The target is plasmid stabilisation protein.

Target sequence: MTYEVIITPEAEQQIINLHRYITEKAGNVIADNYANALLDYLDGFSTFPHRGNKRDDIRQGMRVTHFRHRTIIAFAVDSRKVFIVGIYHGGQSYETDFL

Starting antibody Fv: VH: QVQLVQSGAEVKKPGSSVKVSCKASGGNFSSGEISWVRQAPGQGLEYLGTIRPFIGATRYNQKFKGRVTITADKSTSTAYMELSSLRSEDTAVYYCARLPDGYISGDDDSYWGQGTMVTVSS VL: DVVMTQSPLSLPVTLGQPASISCRSSQSLQKSPGLNYLYWFQQRPGQSPRRLIYKASNRDSGVPDRFSGSGSGTDFTLKISRVEAEDVGVYYCMQGVQQPLTFGQGTKLEIK

Structure prediction before any mutation:
């Protein structure tokens, strides 16, 4: 059983911003490796979509998990789809984005 | 409907470089992956590398480390593969393709360009 | 690298008869129960490859139902229930589980 993984426009931009940030701090090779690993991890939601913690207290139906300690992935599972709705790095607050 | 249209055939001398273009139409170029695969005459398929155009992130087959550079231009929906320090054994048809995982792109379809013959000879 | 080994490498078949192509991998292609990152491609003479089967057993749109994929882990099979003249070409398996992506050597299907 597999789910379709959909990255929202806002999450896409956050991944772009993250890649740029890592490029500035550590160079393109490290940034490419991190971004590719993150996208591979997001693909894994196609088979294990109900991971992480439910955060219905912030938004009904929202789930949150971590990638490599520093990156928070906010997502929702609906039917046979997983919507990646936010990508947060370095302690960025995600709660205010979902009010 | 997605189409991948590649640049034309090239004849190159050993030691030079070649840059092959791959223009996408009819789909979302930014959200997909573009991979490069080559096929020497009478031989099988060999993977070179991949780019994710929306972030410009690449991954390369280490066999070609230092010789292959893959880039993308989102404004023209075009990916490029450049192979440097050409040798006669680099003579092959070079394909761009959307290889196999549509889940992140939101599209299960797989598409190959028509191929670009690169001939390396003295 | 994950090594992909196809058998047979040459497959002469009589029109209307079944054909079977084996693909073995040096490592498991299984991500989870029922999910194997194994893909089958067909390359007709003078054409670009096209995907037939994704994730071991799923037919692409427009692929005739005489094609079927099966297997899991390290052993996979592509079957053609009744070979037609248009099926002539070379068939490749590919793994998508780890970088670099790797292909089998190809199986050339010919009409006897």
């Amino acid at each position: 059983m597999t789910y379709e993984v959909i990255i929202t426009p806002e999450a896409e931009q956050q991944i772009i911003n993250l890649h740029r940030y890592i490029t500035e701090k550590a160079g393109n090779v490290i940034a490419d490796n991190y971004a590719n690993a993150l996208l591979d991890y997001l693909d894994g939601f196609s088979t294990f979509p109900h991971r992480g913690n439910k955060r219905d207290d912030i938004r009904q139906g929202m789930r949150v998990t971590h990638f490599r300690h520093r990156t928070i992935i906010a997502f929702a599972v609906d039917s046979r789809k997983v919507f990646i709705v936010g990508i947060y790095h370095g302690g960025q607050s995600y709660e205010t984005d979902f009010l | 409907q997605v189409q991948l249209v590649q640049s034309g055939a090239e004849v190159k001398k050993p030691g030079s470089s070649v840059k092959v273009s791959c223009k996408a139409s009819g789909g979302n170029f930014s959200s997909g992956e573009i991979s490069w695969v080559r096929q020497a005459p009478g031989q099988g398929l060999e993977y070179l590398g991949t780019i994710r155009p929306f972030i410009g992130a690449t991954r390369y087959n280490q066999k070609f480390k230092g010789r292959v550079t893959i880039t993308a231009d989102k404004s023209t929906s075009t990916a490029y593969m450049e192979l440097s320090s050409l040798r006669s054994e680099d003579t092959a048809v070079y394909y761009c393709a959307r290889l196999p995982d549509g889940y992140i792109s939101g599209d299960d379809d797989s598409y190959w360009g028509q191929g670009t013959m690169v001939t390396v000879s003295s | 690298d994950v090594v992909m080994t196809q058998s047979p490498l040459s497959l002469p078949v009589t029109l209307g008869q079944p054909a079977s192509i084996s693909c073995r991998s040096s490592q498991s292609l299984q991500k989870s129960p029922g999910l194997n990152y194994l893909y089958w491609f067909q390359q007709r003479p003078g054409q670009s490859p096209r995907r037939l089967i994704y994730k071991a057993s799923n037919r692409d749109s427009g692929v005739p139902d005489r094609f079927s994929g099966s297997g899991s882990g390290t052993d996979f099979t592509l079957k053609i229930s009744r070979v037609e003249a248009e099926d002539v070409g070379v068939y490749y398996c590919m793994q998508g589980v780890q970088q670099p992506l790797t292909f089998g050597q190809g199986t050339k299907l010919e009409i006897k």

None of these binders has been made or tested; structures and outcomes alike are computed predictions.

Trial 1 combines heavy-chain A57->S, R59->L and Y103->V (numbering is sequential along each chain). The predicted affinity falls far below that of the starting design. Originally, A57 rests against target D32, R59 hydrogen-bonds to target N36 and pairs with D40, and Y103 meets target T2, V5 and S46. Leucine cannot keep the salt bridge, but the variant has no reliable modelled placement, and this trial alone cannot apportion the loss.

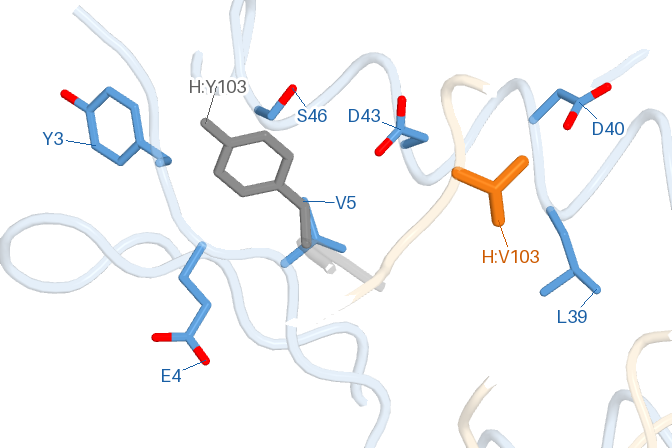
Heavy-chain Y103->V overlaid on the earlier pose, with the old side chain gray, the new one orange and target residues, including V5, D43 and S46, blue. Dashes in these pictures mark polar contacts in a single prediction; the description keeps to bonds found in a majority of the models.

With heavy-chain I55->S in trial 2, the binder's predicted hold loosens sharply. The isoleucine lies against I15 and I16 on a target helix. A small, polar serine probably covers that hydrophobic patch poorly.

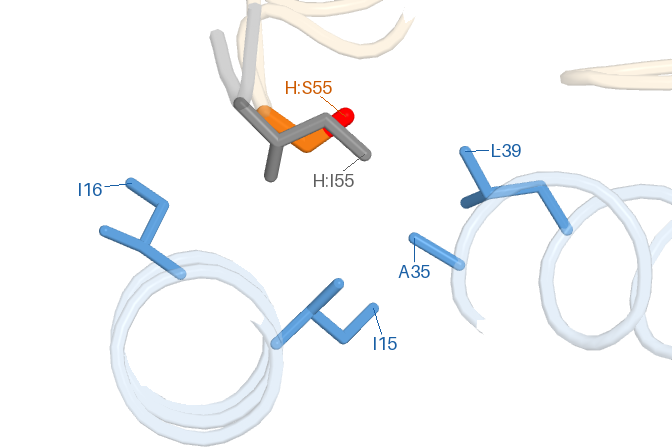
Heavy-chain I55->S beside target I15, I16, A35 and L39.

Heavy-chain S31->T, applied in trial 3, is predicted to yield a looser binder. The serine only grazes target E12, and threonine keeps a hydroxyl while adding a methyl, so the contacts do not explain the drop.

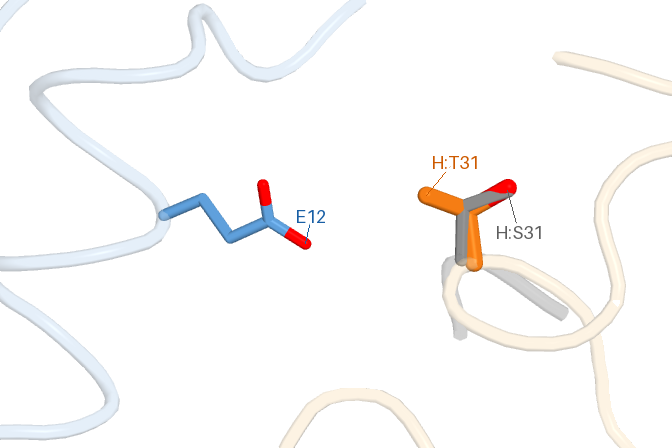
Heavy-chain S31->T beside target E12.

In trial 4, the affinity computed for light-chain L35->H trails that of the best design so far, still the starting one. The leucine brushes target T2 and T47. A polar ring may suit this edge less well, though such light contact is thin evidence.

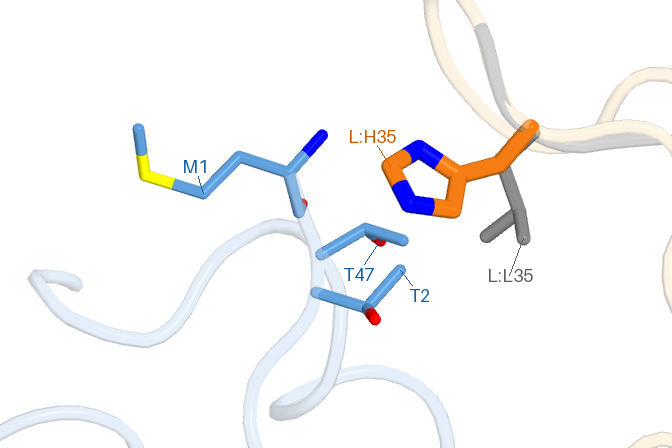
Light-chain L35->H overlaid on the earlier pose, near target M1, T2 and T47.

With heavy-chain R59->S in trial 5, the modelled grip weakens. Arginine lies along target N36, hydrogen-bonds to its backbone and forms a salt bridge with target D40. Serine has neither the reach nor the charge, which likely accounts for the loss.

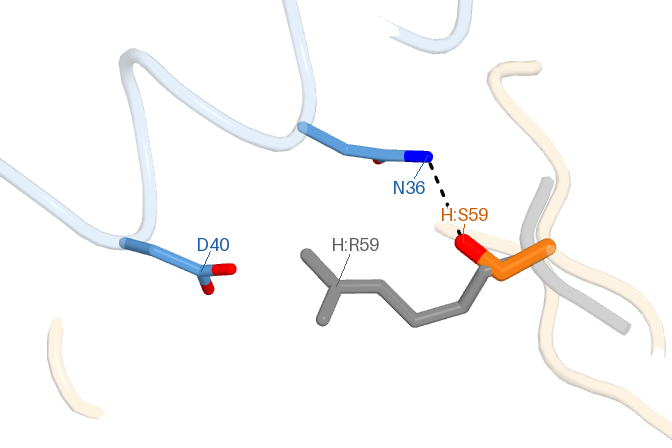
Heavy-chain R59->S with target N36 and D40.

Trial 6 applies heavy-chain R52->Q and T58->P with light-chain A56->V, giving a much looser binder in the prediction. R52 engages target N36 and L39 and pairs with D40, while T58 hydrogen-bonds to target D32 and N36. Glutamine removes the charge, and proline lacks both a hydroxyl and a backbone NH. Either could matter more than A56, which has no lasting target contact, but the effects are not separated.

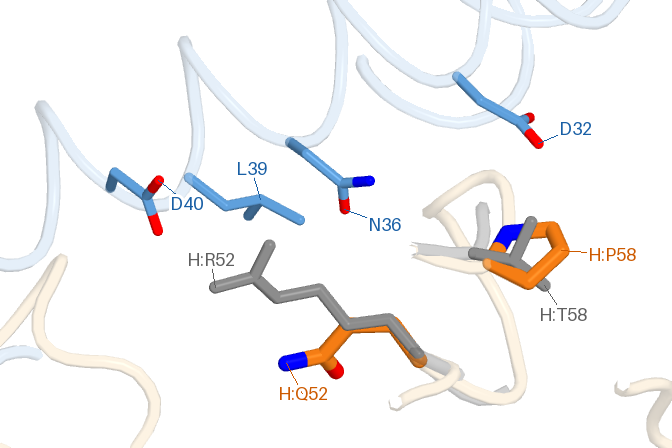
Heavy-chain R52->Q and T58->P overlaid on the earlier pose, with target D32, N36, L39 and D40.

The affinity expected from heavy-chain G106->E in trial 7 is below that of the best design so far. The glycine just reaches target E4, so a glutamate might bring like charges together, or restrict a loop that needs glycine's flexibility.

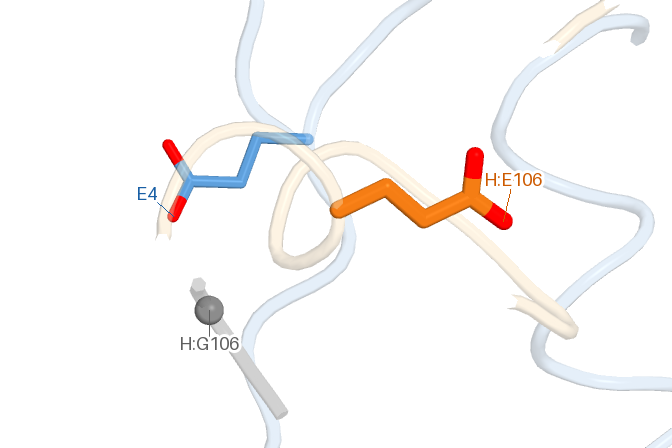
Heavy-chain G106->E overlaid on the earlier pose, near target E4.

With heavy-chain Y103->M in trial 8, the predicted hold is essentially unchanged. Tyrosine contacts target T2 and S46 and shares a backbone hydrogen bond with target V5, whereas methionine settles against target L39, L42 and D43. One set of contacts seems to compensate for the other, and the tyrosine stays.

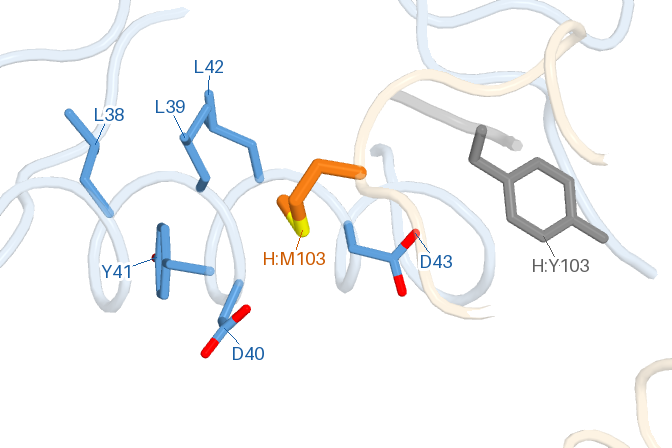
Heavy-chain Y103->M near target L39, L42 and D43, with the old binder overlaid on the new pose.

Heavy-chain I104->H, in trial 9, gives a binder predicted to be weaker. The isoleucine sits against target D43. Histidine's flat, polar ring may fit here less well than an aliphatic side chain, although its placement is uncertain.

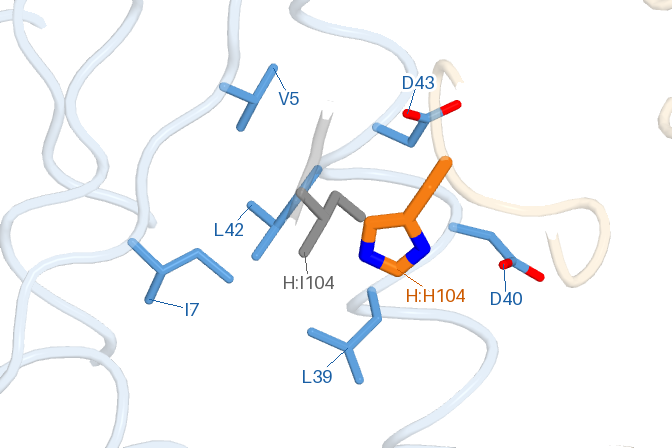
Heavy-chain I104->H overlaid on the earlier pose, near target V5, I7, L39, L42 and D43.

Trial 10 brings together heavy-chain F54->I and A57->N with light-chain K31->L. Its computed affinity trails that of the best design so far. F54 covers target I15, I16 and L39, A57 meets target D32, and K31 makes no consistent contact. Losing the broad aromatic face is a plausible cause, but so is enlarging the alanine.

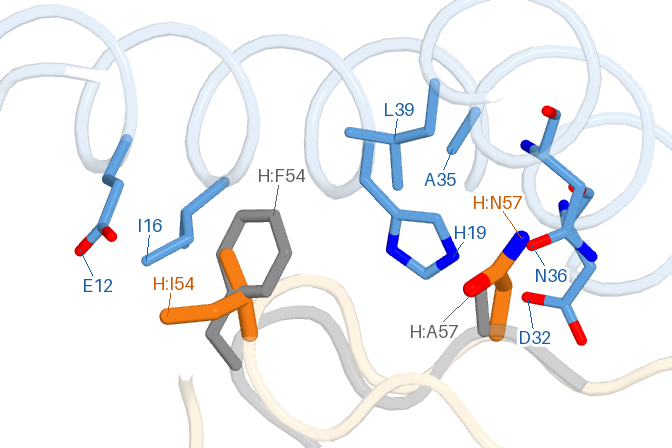
Heavy-chain F54->I and A57->N overlaid on the earlier pose, near target I16, H19, D32 and L39.

With heavy-chain A57->S alone in trial 11, the predicted hold slackens. Alanine's methyl rests on target D32, and an added hydroxyl may be awkward to fit or bury there. This mutation may therefore contribute to the loss in trial 1.

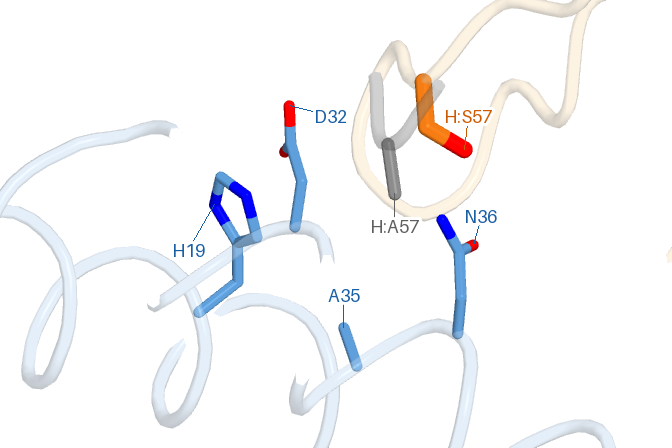
Heavy-chain A57->S with target H19, D32, A35 and N36.

Heavy-chain I55->L, T58->L and R59->K, applied together in trial 12, are expected to yield a far looser binder. They reshape the side chain against target I15 and I16, remove the hydroxyl that bonds to target D32, and shorten the cation reaching target D40. Keeping hydrophobicity and charge is apparently not enough, though no one mutation can be blamed.

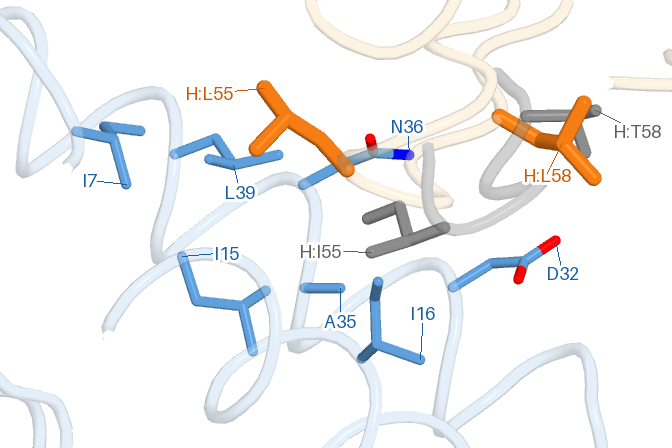
Heavy-chain I55->L and T58->L overlaid on the earlier pose, near target I15, I16, D32 and N36.

In trial 13, the affinity predicted for heavy-chain A57->H falls far short of the best design so far. A whole ring replaces the methyl against target D32. Together with the milder loss for serine, this suggests that space here is tight.

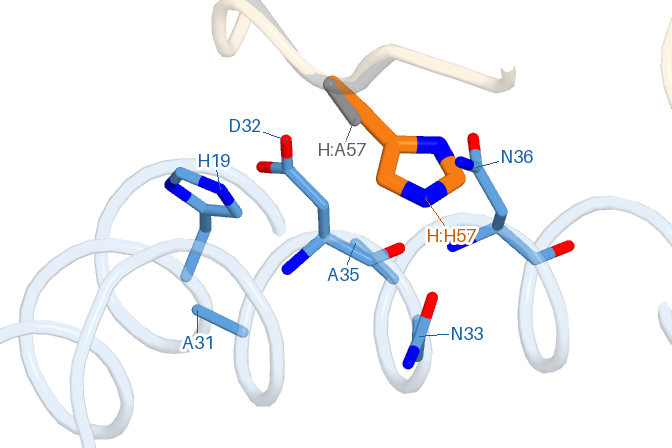
Heavy-chain A57->H overlaid on the earlier pose, near target H19, D32, A35 and N36.

With heavy-chain I55->V in trial 14, the modelled hold tightens greatly. Where isoleucine contacts target I15 and I16, valine leans on target H19. Given the serine result, the position seems to need a nonpolar side chain, and a shorter one may let the loop seat better. The contact change alone hardly explains so large a gain. This becomes the best design so far, and V55 carries forward.

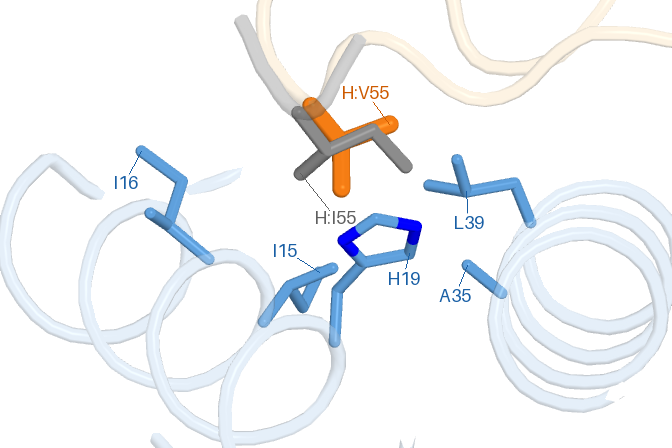
Heavy-chain I55->V with target I15, I16, H19, A35 and L39.

Heavy-chain Y103->R, applied to this binder in trial 15, gives about the same predicted affinity. In this background the tyrosine lies against target I7 and L39, while arginine forms a salt bridge with target D43. Trading hydrophobic contact for a charge pair appears to come out even, so the mutation is not kept.

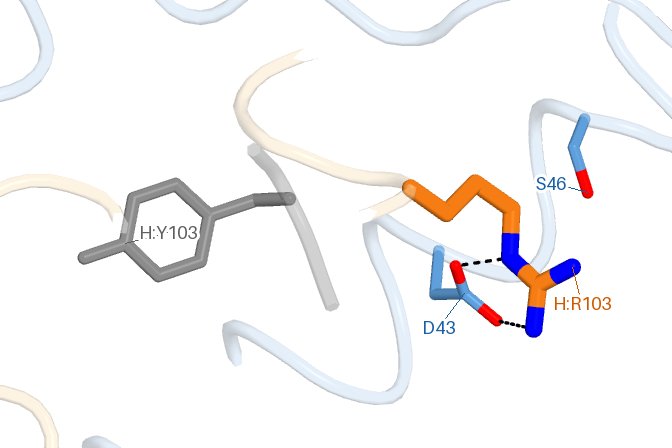
Heavy-chain Y103->R near target D43 and S46, with the old binder overlaid on the new pose.

In trial 16, the affinity computed for heavy-chain G102->S exceeds that of the best design so far. Both residues only skim target D43, so the contacts offer no explanation, although serine might steady CDR-H3 by limiting its backbone freedom. S102 is kept alongside V55.

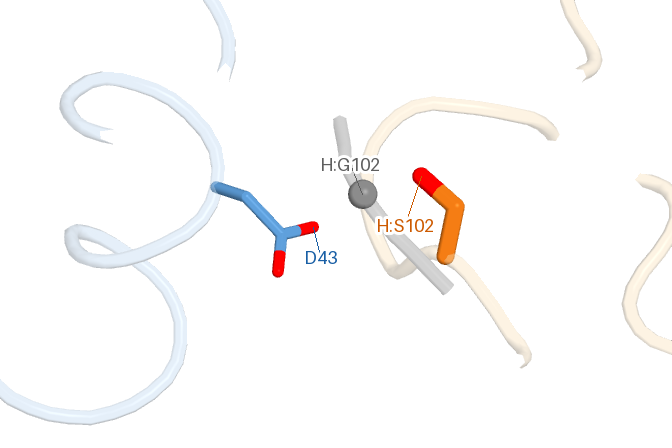
Heavy-chain G102->S beside target D43.

With heavy-chain R52->N, V55->Q and S105->V in trial 17, the predicted hold weakens drastically. Asparagine cannot replace the salt bridge to target D40, and glutamine puts a longer, polar group where valine meets target H19. S105 makes only glancing contact with target E4, so the first two look the likelier causes. None is retained.

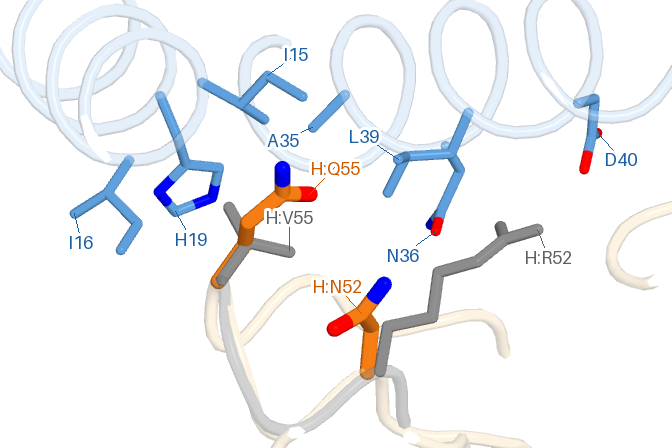
Heavy-chain V55->Q and R52->N overlaid on the earlier pose, near target H19, N36, L39 and D40.

Heavy-chain S31->K, I34->M and D108->N, applied in trial 18, are predicted to yield a tighter binder, and all three are kept. None of the replaced residues has a stable target contact in the preceding design. K31 now pairs with target E12 and hydrogen-bonds to the backbone of target I7, while M34 and N108 remain unengaged. Elsewhere, heavy-chain R52 gains a hydrogen bond to the backbone of target N36, and the heavy-chain I104 backbone gains one to target D43, although heavy-chain E33 comes close to the like-charged target D40. Lysine's reach and charge offer a plausible explanation, but it is not tested alone.

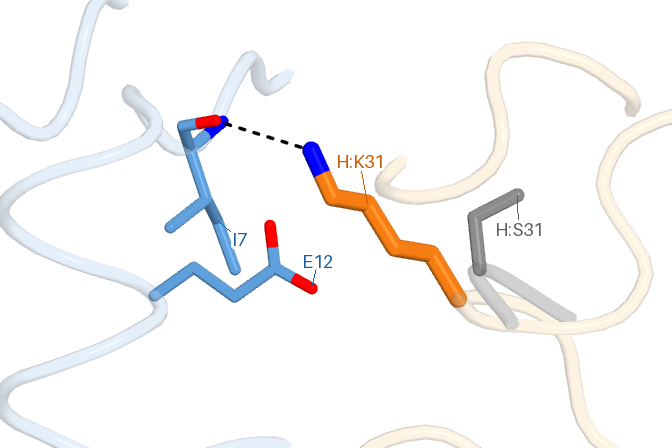
Heavy-chain S31->K with target I7 and E12.

The best design overall carries heavy-chain S31->K, I34->M, I55->V, G102->S and D108->N. It has a confidently modelled interface and is predicted to bind far more tightly than the start.

Its sequence: VH: QVQLVQSGAEVKKPGSSVKVSCKASGGNFSKGEMSWVRQAPGQGLEYLGTIRPFVGATRYNQKFKGRVTITADKSTSTAYMELSSLRSEDTAVYYCARLPDSYISGDNDSYWGQGTMVTVSS VL: DVVMTQSPLSLPVTLGQPASISCRSSQSLQKSPGLNYLYWFQQRPGQSPRRLIYKASNRDSGVPDRFSGSGSGTDFTLKISRVEAEDVGVYYCMQGVQQPLTFGQGTKLEIK

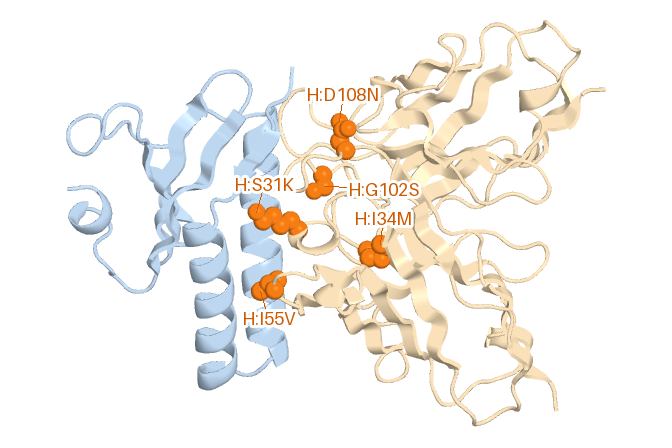
The whole final complex, with the target pale blue, the binder pale orange and side chains that differ from the start as orange spheres.

Against this target, the predictions favor an interface carried by heavy-chain CDR-H2 and CDR-H3, with light-chain S32 resting on target F48. On the heavy chain, they favor arginines at 52 and 59 facing target N36 and D40, and T58 hydrogen-bonding to target D32 and N36. Nonpolar contact comes from aromatic F54 over target I15, I16 and L39, compact V55 at target H19, small A57 at target D32, and aliphatic I104 among target V5, I7, L39 and L42. The case for R52, F54 and T58 rests on contacts and combined mutations only.

The predictions also favor serine at heavy-chain 102 and, more tentatively, lysine at 31 reaching target E12, while heavy-chain 103 tolerates tyrosine, methionine or arginine. The heavy-chain changes they argue against are serine at 55 or 59, enlarging 57, threonine at 31, histidine at 104 and glutamate at 106, and they likewise disfavor histidine at light-chain 35.